# Mutating a helical minibinder against the Pseudomonas alkaline proteinase inhibitor

The target was the alkaline proteinase inhibitor from Pseudomonas. Its binding site consisted mainly of strands and neighbouring loops, with a mix of aromatic, aliphatic and acidic side chains.

Target sequence: MIKTFVRSSCSTWLMAAFLAFFGEITMARSLILTPPEALAGQWRMYPEGANPQVCELELLLQSPRLSGDLACIAGWLGERPANWEPTPDGLWLYGAEGTGIVHFNRQKADRYEVRLKNGKVLVLVRDMP

The binder was a 63-residue minibinder that met this surface with helices 1 and 3.

Starting sequence: PDYYREYFNREGRRLIKELKKRGDYELARIVEEIMEAAENADEEYIQYLIYLIHYIYKYIVYQ

Predicted complex (target, then binder):
Amino acid sequence: MIKTFVRSSCSTWLMAAFLAFFGEITMARSLILTPPEALAGQWRMYPEGANPQVCELELLLQSPRLSGDLACIAGWLGERPANWEPTPDGLWLYGAEGTGIVHFNRQKADRYEVRLKNGKVLVLVRDMP
Amino acid sequence: PDYYREYFNREGRRLIKELKKRGDYELARIVEEIMEAAENADEEYIQYLIYLIHYIYKYIVYQ
């Protein structure tokens, strides 16, 4: 059985080496869906460039899923978002009918980016005081 | 219910809706069949399927 391996009573260092091998093979890829709790909170959205209008956005765990200056956000997205979901490599913002508006790609834990069709790079960054 | 299974069901239905909206009914039917077959899948397989439907949406449907 995959869950049941090396007896723990005799060789803990052998078990640690075994877990390192299995961990590398079995776990690293299958667990990379960012929990929504890690993404919830306050964010700022704006295009890269000089003096952009910065829109504040809150990602919420319960309905309503989004809060903040949604009119400002819609100005950058071309559509008002109503929902969001984490993805394996970023997050989606969705419209009220569930249509995907934009997928932000994760650059690091507090910074997500997407290149829009017009060539601008839109950033979503954690609102850190 | 299991968070990963609920997530997969939501995102799979969203993908099907988008495929039909774009007129890609053949791929929409394939995704429907995947979701049907996944009803009895274990969690590890569900996580693989989450990656699969995400990349279908991102690279084949959404530019």

All structures and binding effects described here were computed by a predictive model, and none was measured at the bench. Each mutant was made from the running best, initially the starting design, and compared with it.

## Tyr3Ile/Tyr4Phe/Tyr62Phe

Tyr3Ile/Tyr4Phe/Tyr62Phe ranked lower than the starting design. On binder helix 1, Ile3 lost the tyrosine's contact with target Pro36, while Phe4 still lay against target Leu33. On helix 3, Phe62 kept target Trp92 and Ile101 and added Gly100, but no longer hydrogen-bonded to the Ile101 backbone. The binder also shifted, and no single mutation could be blamed.

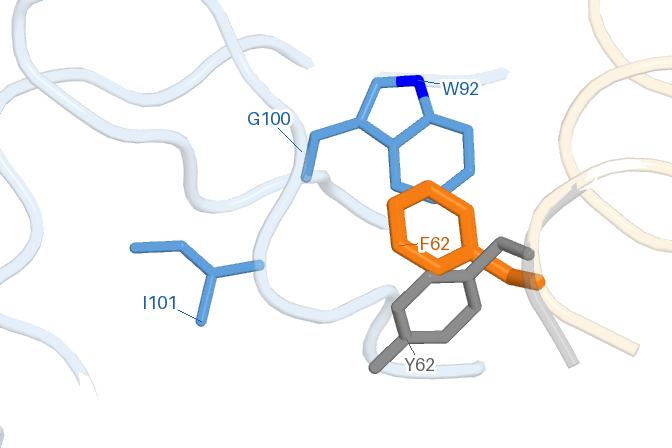
Tyr62Phe beside target Trp92, Gly100 and Ile101, with the old side chain gray, the new one orange and target residues blue. In every panel, a dashed line is a polar contact in that particular model; the text counts only contacts that most of the models share.

## Tyr7Asn

Predicted affinity fell with Tyr7Asn. The helix 1 tyrosine had rested against target Leu33, Glu85 and Pro86 and hydrogen-bonded to the Pro86 backbone. Asparagine offered only a hydrogen bond to Glu85, probably a poor substitute for a ring covering leucine and proline.

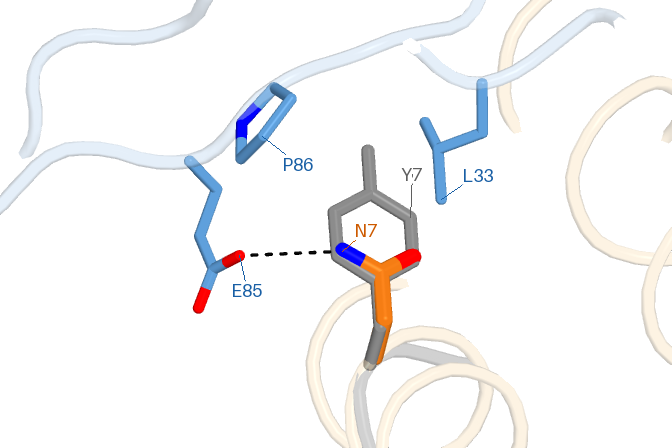
Tyr7Asn with target Leu33, Glu85 and Pro86.

## Arg14His

Arg14His came out behind in the prediction. On helix 1, arginine had both touched and hydrogen-bonded to target Tyr94 and Gly98. Histidine kept the Gly98 interactions but lost Tyr94, suggesting that it lacked the reach to serve both in this pose.

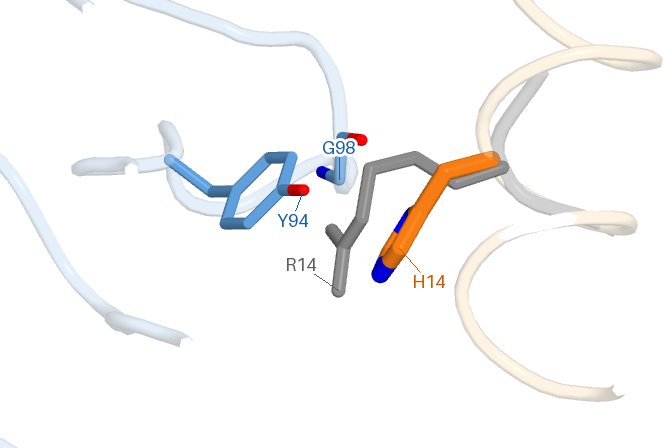
Arg14His with target Tyr94 and Gly98.

## Glu18Leu/Lys21Gly/Lys58Arg

Glu18Leu/Lys21Gly/Lys58Arg ranked lower, and the mutant could not be placed reliably. On helix 1, Glu18 had hydrogen-bonded to target Thr99, which binder Lys21 only grazed. On helix 3, Lys58 had formed a salt bridge with target Asp89, leaned on His103 and hydrogen-bonded to Asn105. Disturbed polar contacts or glycine's tendency to loosen helices could have contributed.

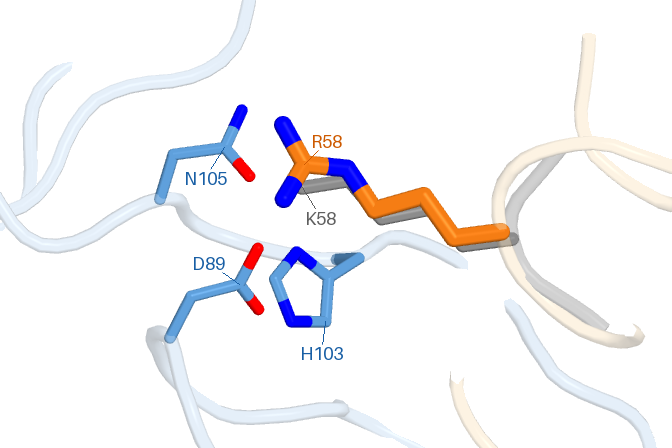
Lys58Arg overlaid on the earlier pose, near target Asp89, His103 and Asn105.

## Ile50Val/Tyr57Ile/Tyr62Arg

Ile50Val/Tyr57Ile/Tyr62Arg was predicted to destabilize the complex severely, leaving its geometry uncertain. All three sat on helix 3, where Ile50 had touched target Pro88. Both tyrosines had contacted target Trp92 and hydrogen-bonded to the target backbone at Gly100 or Ile101. Losing aromatic packing around the tryptophan was a plausible cause, though the mutations were not separated.

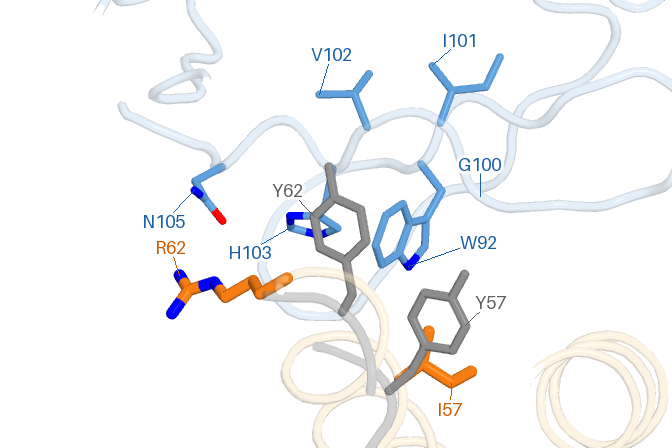
Tyr62Arg and Tyr57Ile overlaid on the earlier pose, near target Trp92, Gly100, Ile101 and His103.

## Arg10Gln/Glu11Met/Lys58Ala

Arg10Gln/Glu11Met/Lys58Ala ranked far lower and gave no dependable binding arrangement. It removed the salt bridges from binder Arg10 to target Glu85 and from binder Lys58 to target Asp89. Binder Glu11 had hydrogen-bonded to target Tyr94 while sitting near the like-charged Glu85. Any relief of that repulsion was apparently outweighed.

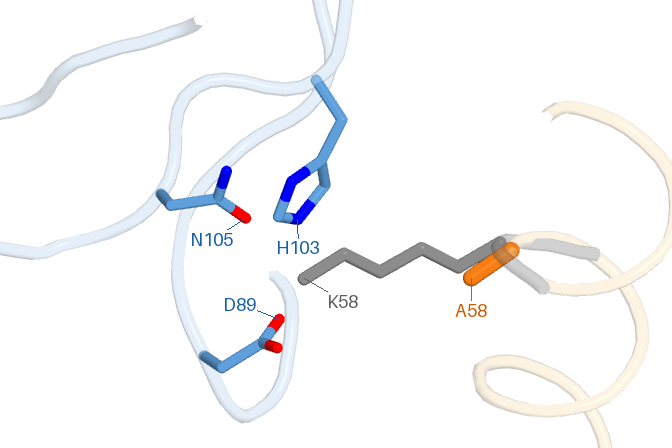
Lys58Ala overlaid on the earlier pose, near target Asp89, His103 and Asn105.

## Tyr48Ile

Predicted affinity rose sharply with Tyr48Ile, which became the running best. Neither residue at this helix 3 position touched the target consistently, so direct contacts did not explain the gain. Elsewhere, binder Tyr57 picked up target Tyr94 and Gly100, and binder Lys58 reached target Trp92, although binder Tyr7 and Tyr62 gave up some contact. The mutation may have changed how the helix settled.

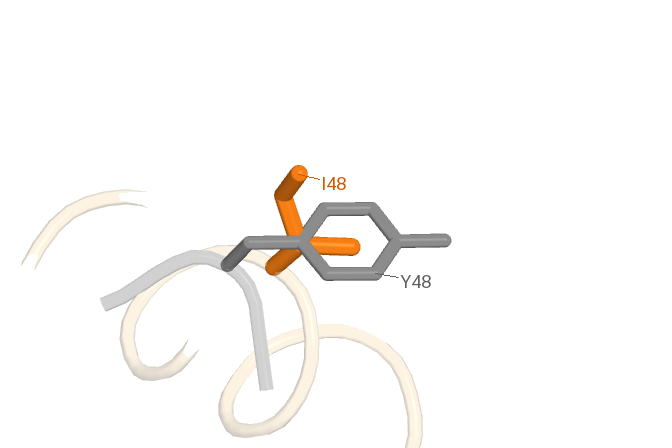
Tyr48Ile, with no target residue near enough to be drawn.

## Tyr4Ile

Tyr4Ile ranked far below the running best, which now carried Ile48. The helix 1 tyrosine had spanned target Ile32 and Leu33, whereas isoleucine reached only Leu33. Binder Tyr3 also lost Leu33, and binder Val61 left target Trp92. A broad ring seemed to cover this hydrophobic loop better than a branched chain.

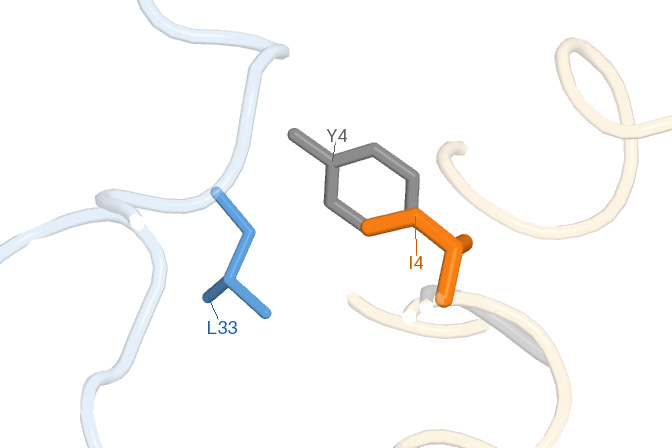
Tyr4Ile with target Leu33.

## Gln47Asn/Tyr51Ala/Lys58Asn

Gln47Asn/Tyr51Ala/Lys58Asn came out far behind in the prediction, without a trustworthy placement. Binder Gln47 and Tyr51 had met target Ile32, with Tyr51 also covering target Pro88. Binder Lys58 had paired with target Asp89 and lain against Trp92 and His103. Shortening all three probably withdrew support along much of helix 3.

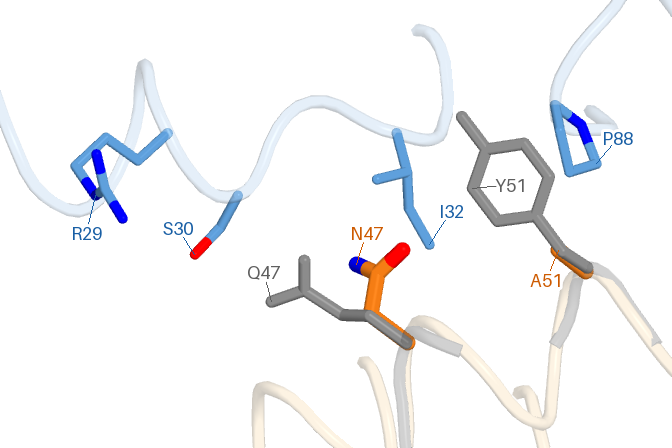
Gln47Asn and Tyr51Ala overlaid on the earlier pose, near target Arg29, Ser30, Ile32 and Pro88.

## Arg14His with Ile48 present

Arg14His, repeated on the Ile48 design, ranked far lower. Histidine touched target Tyr94 and Gly98 but lacked arginine's hydrogen bond to the Gly98 backbone. Binder Glu18 also lost its bond to target Thr99, which suggested a looser hold on that loop.

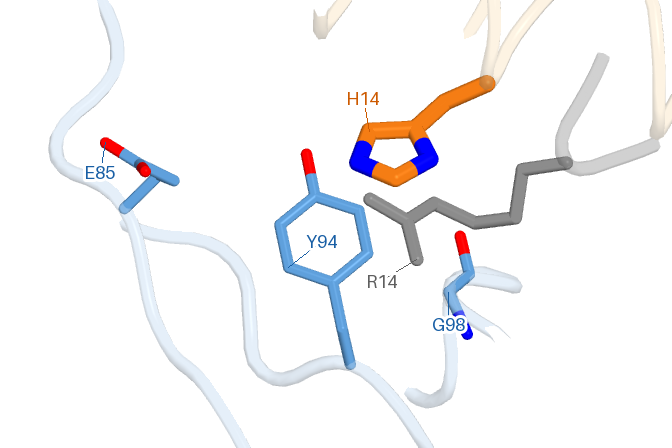
Arg14His with target Glu85, Tyr94 and Gly98.

## Arg10Lys

Arg10Lys left predicted affinity essentially unchanged and was not carried forward. Lysine preserved the salt bridge from helix 1 to target Glu85, so positive charge appeared to matter more here than the shape of the group carrying it.

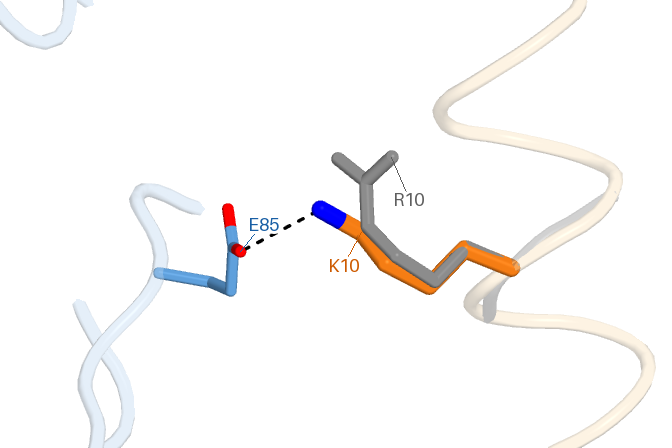
Arg10Lys with target Glu85.

## Tyr4Asn/Arg14Leu/Val61Ile

Predicted affinity fell steeply with Tyr4Asn/Arg14Leu/Val61Ile. Binder Asn4 only brushed target Leu33, where tyrosine had covered Ile32 and Leu33. Binder Leu14 touched target Tyr94 and Gly98, but its nonpolar side chain could not bond to the backbone. Binder Ile61 lost valine's contact with target Trp92 and merely skimmed Gly100. Any of these losses could have mattered.

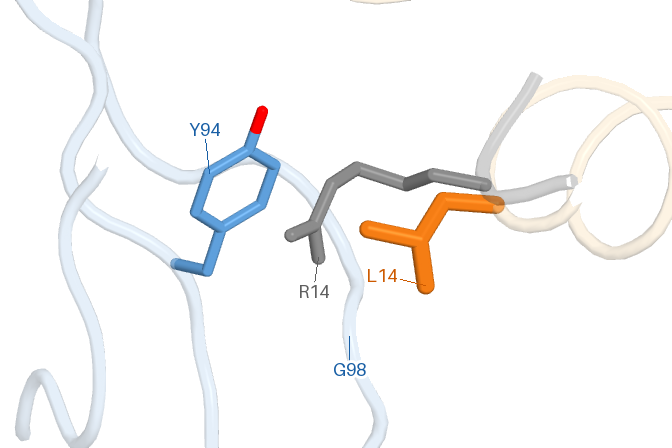
Arg14Leu with target Tyr94 and Gly98.

## Ile50Tyr

Ile50Tyr was predicted to destabilize the complex strongly. The helix 3 isoleucine had touched target Ile32, while tyrosine met Leu33 and Pro88 in a shifted pose. New hydrogen bonds formed, but those from binder Tyr7 to target Pro86 and from binder Glu11 to target Tyr94 disappeared. The larger ring may have pushed the binder out of a more favorable position.

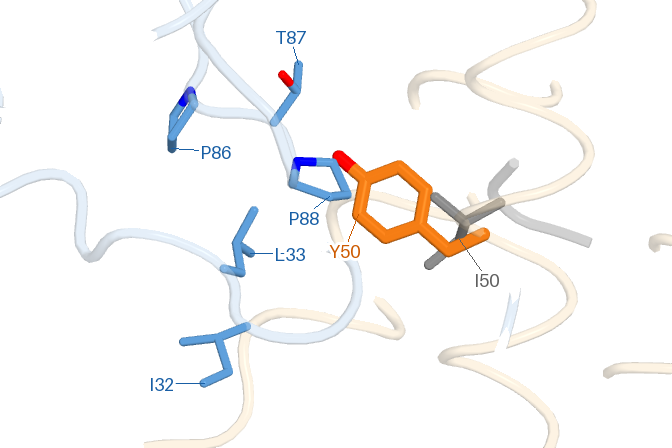
Ile50Tyr with target Ile32, Leu33, Pro86, Thr87 and Pro88.

## Glu18Ser

Glu18Ser ranked far lower. Glutamate had hydrogen-bonded to target Thr99, but serine found no lasting partner, and neighbouring binder Lys17 lost its bond to the target Glu97 backbone. In this setting, serine was probably too short to tie helix 1 to the loop.

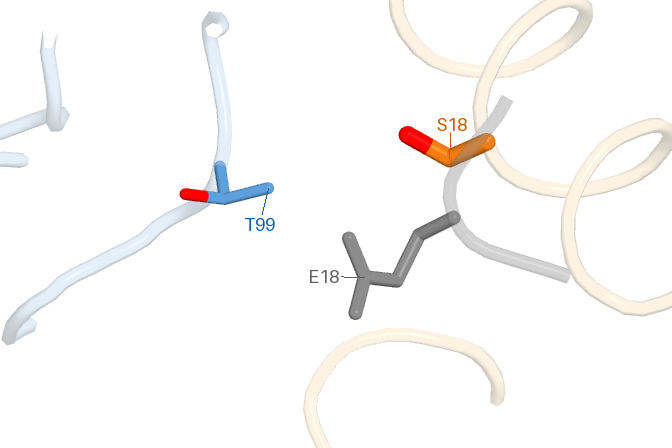
Glu18Ser with target Thr99.

## Arg14His/Glu18Ser/Tyr57His

Arg14His/Glu18Ser/Tyr57His came out ahead in the prediction and became the running best, retaining Ile48. Binder His14 lay against target Tyr94 and Gly98 and preserved the hydrogen bond to the Gly98 backbone. Binder Ser18 bonded to the target Gly100 backbone in place of Thr99. Binder His57 kept only target Trp92, giving up tyrosine's contacts with Tyr94 and Gly100, including a backbone bond to the latter.

Arg14His and Glu18Ser had each ranked far lower alone on the same background, so their effects depended on context. One interpretation was that the smaller ring at position 57 let the shorter helix 1 residues approach the loop. Tyr57His was never tried alone, so the credit belonged to the combination.

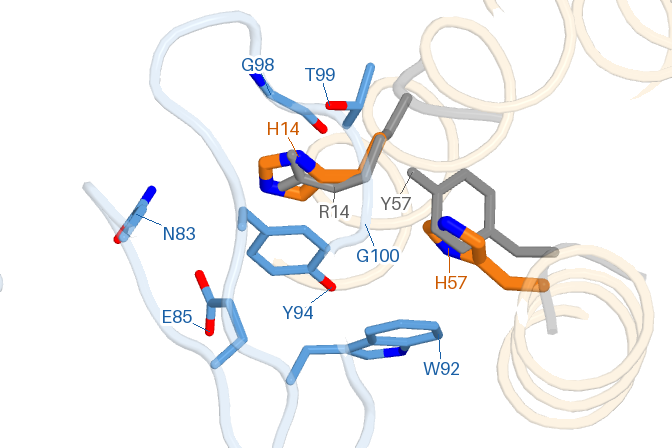
Tyr57His and Arg14His near target Trp92, Tyr94, Gly98, Thr99 and Gly100.

## Val31Ala/Tyr51Leu/Ile60Val

Val31Ala/Tyr51Leu/Ile60Val ranked about level with the running best and was not kept. Binder positions 31, on helix 2, and 60, on helix 3, had no persistent target contact before or after. Binder Leu51 touched target Leu31 and Pro88 as tyrosine had, suggesting that a sizeable nonpolar side chain sufficed there.

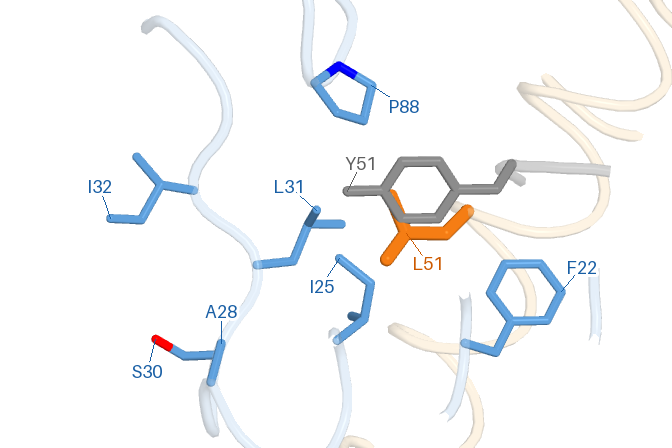
Tyr51Leu near target Ser30, Leu31, Ile32 and Pro88.

## Arg29Glu/Tyr45Glu/Leu52Ile

Predicted affinity hardly moved with Arg29Glu/Tyr45Glu/Leu52Ile, so the running best stood. Binder positions 29 and 45 made no regular contact with the target in either form. Binder Ile52 newly reached target Phe18 and Phe22, but the added hydrophobic contact brought no evident net benefit in this combination.

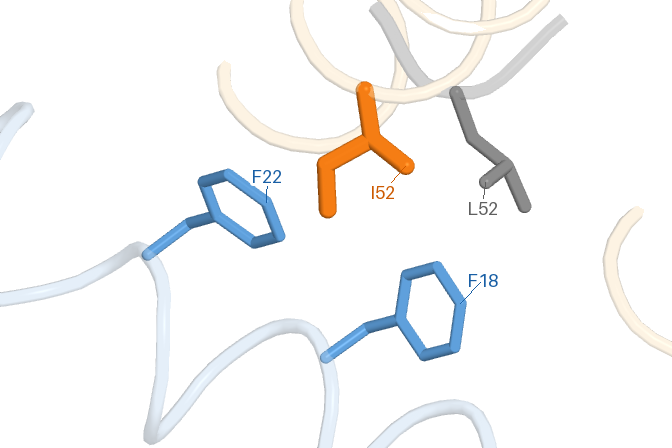
Leu52Ile with target Phe18 and Phe22.

## Tyr7Lys/His14Leu/Lys58Asn

Tyr7Lys/His14Leu/Lys58Asn ranked far lower, and its position on the target was unresolved. Binder Tyr7 and His14 had supplied packing and backbone hydrogen bonds at target Pro86 and Gly98, respectively, while binder Lys58 had engaged target Asp89, His103 and Asn105. The mutant probably weakened the anchoring of both helices at once.

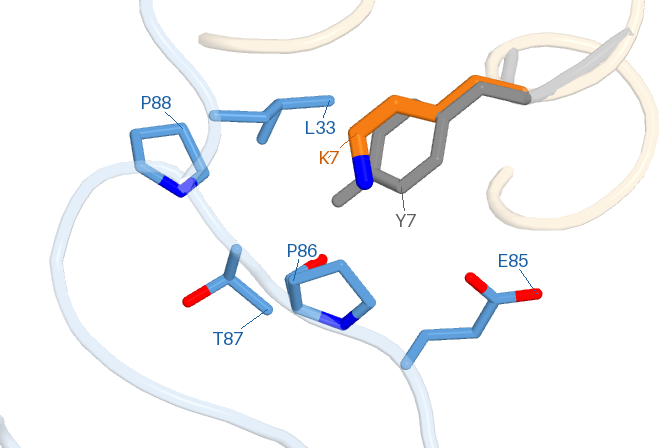
Tyr7Lys overlaid on the earlier pose, near target Leu33, Glu85, Pro86, Thr87 and Pro88.

## The overall best design

The overall best was Arg14His/Glu18Ser/Tyr48Ile/Tyr57His. It ranked far higher than the starting design, and its interface was predicted with confidence.

Final sequence: PDYYREYFNREGRHLIKSLKKRGDYELARIVEEIMEAAENADEEYIQILIYLIHYIHKYIVYQ

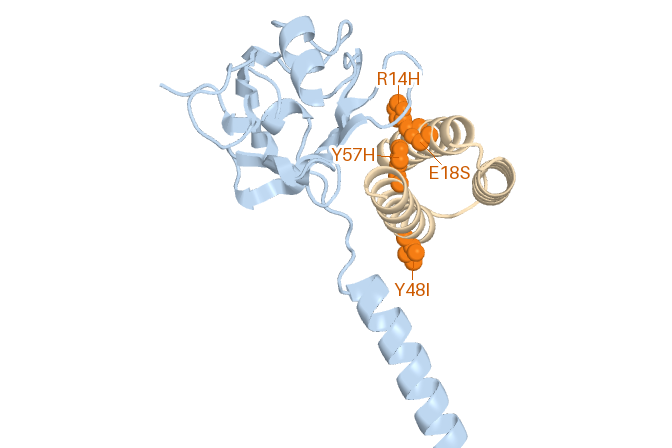
The final complex, with the target pale blue, the binder pale orange and side chains that differ from the start as orange spheres.

## What this target wants from a binder

On binder helix 1, the predictions favored tyrosines at positions 4 and 7, which covered target Leu31, Leu33 and Pro86 and bonded to the target backbone. Position 10 accepted either arginine or lysine opposite target Glu85. Positions 14 and 18 did best with polar side chains that hydrogen-bonded to the target loop from Gly98 to Gly100: arginine and glutamate alongside binder Tyr57 or, better, histidine and serine alongside His57.

On helix 3, the predictions favored isoleucine over tyrosine at positions 48 and 50, and accepted tyrosine or leucine at 51 against target Pro88. The best design kept a ring at 57 against target Trp92, and placed binder His54, Tyr55 and Lys58 around target Asp89. The first two were never varied. Every mutant that replaced Lys58 lost a reliable pose, although each also carried other mutations.

The changes to avoid, according to the predictions, were removing the rings at binder positions 4 and 7, putting a bulky ring at 50, stripping the positive charges facing the target's acids, and shortening 14 or 18 in isolation.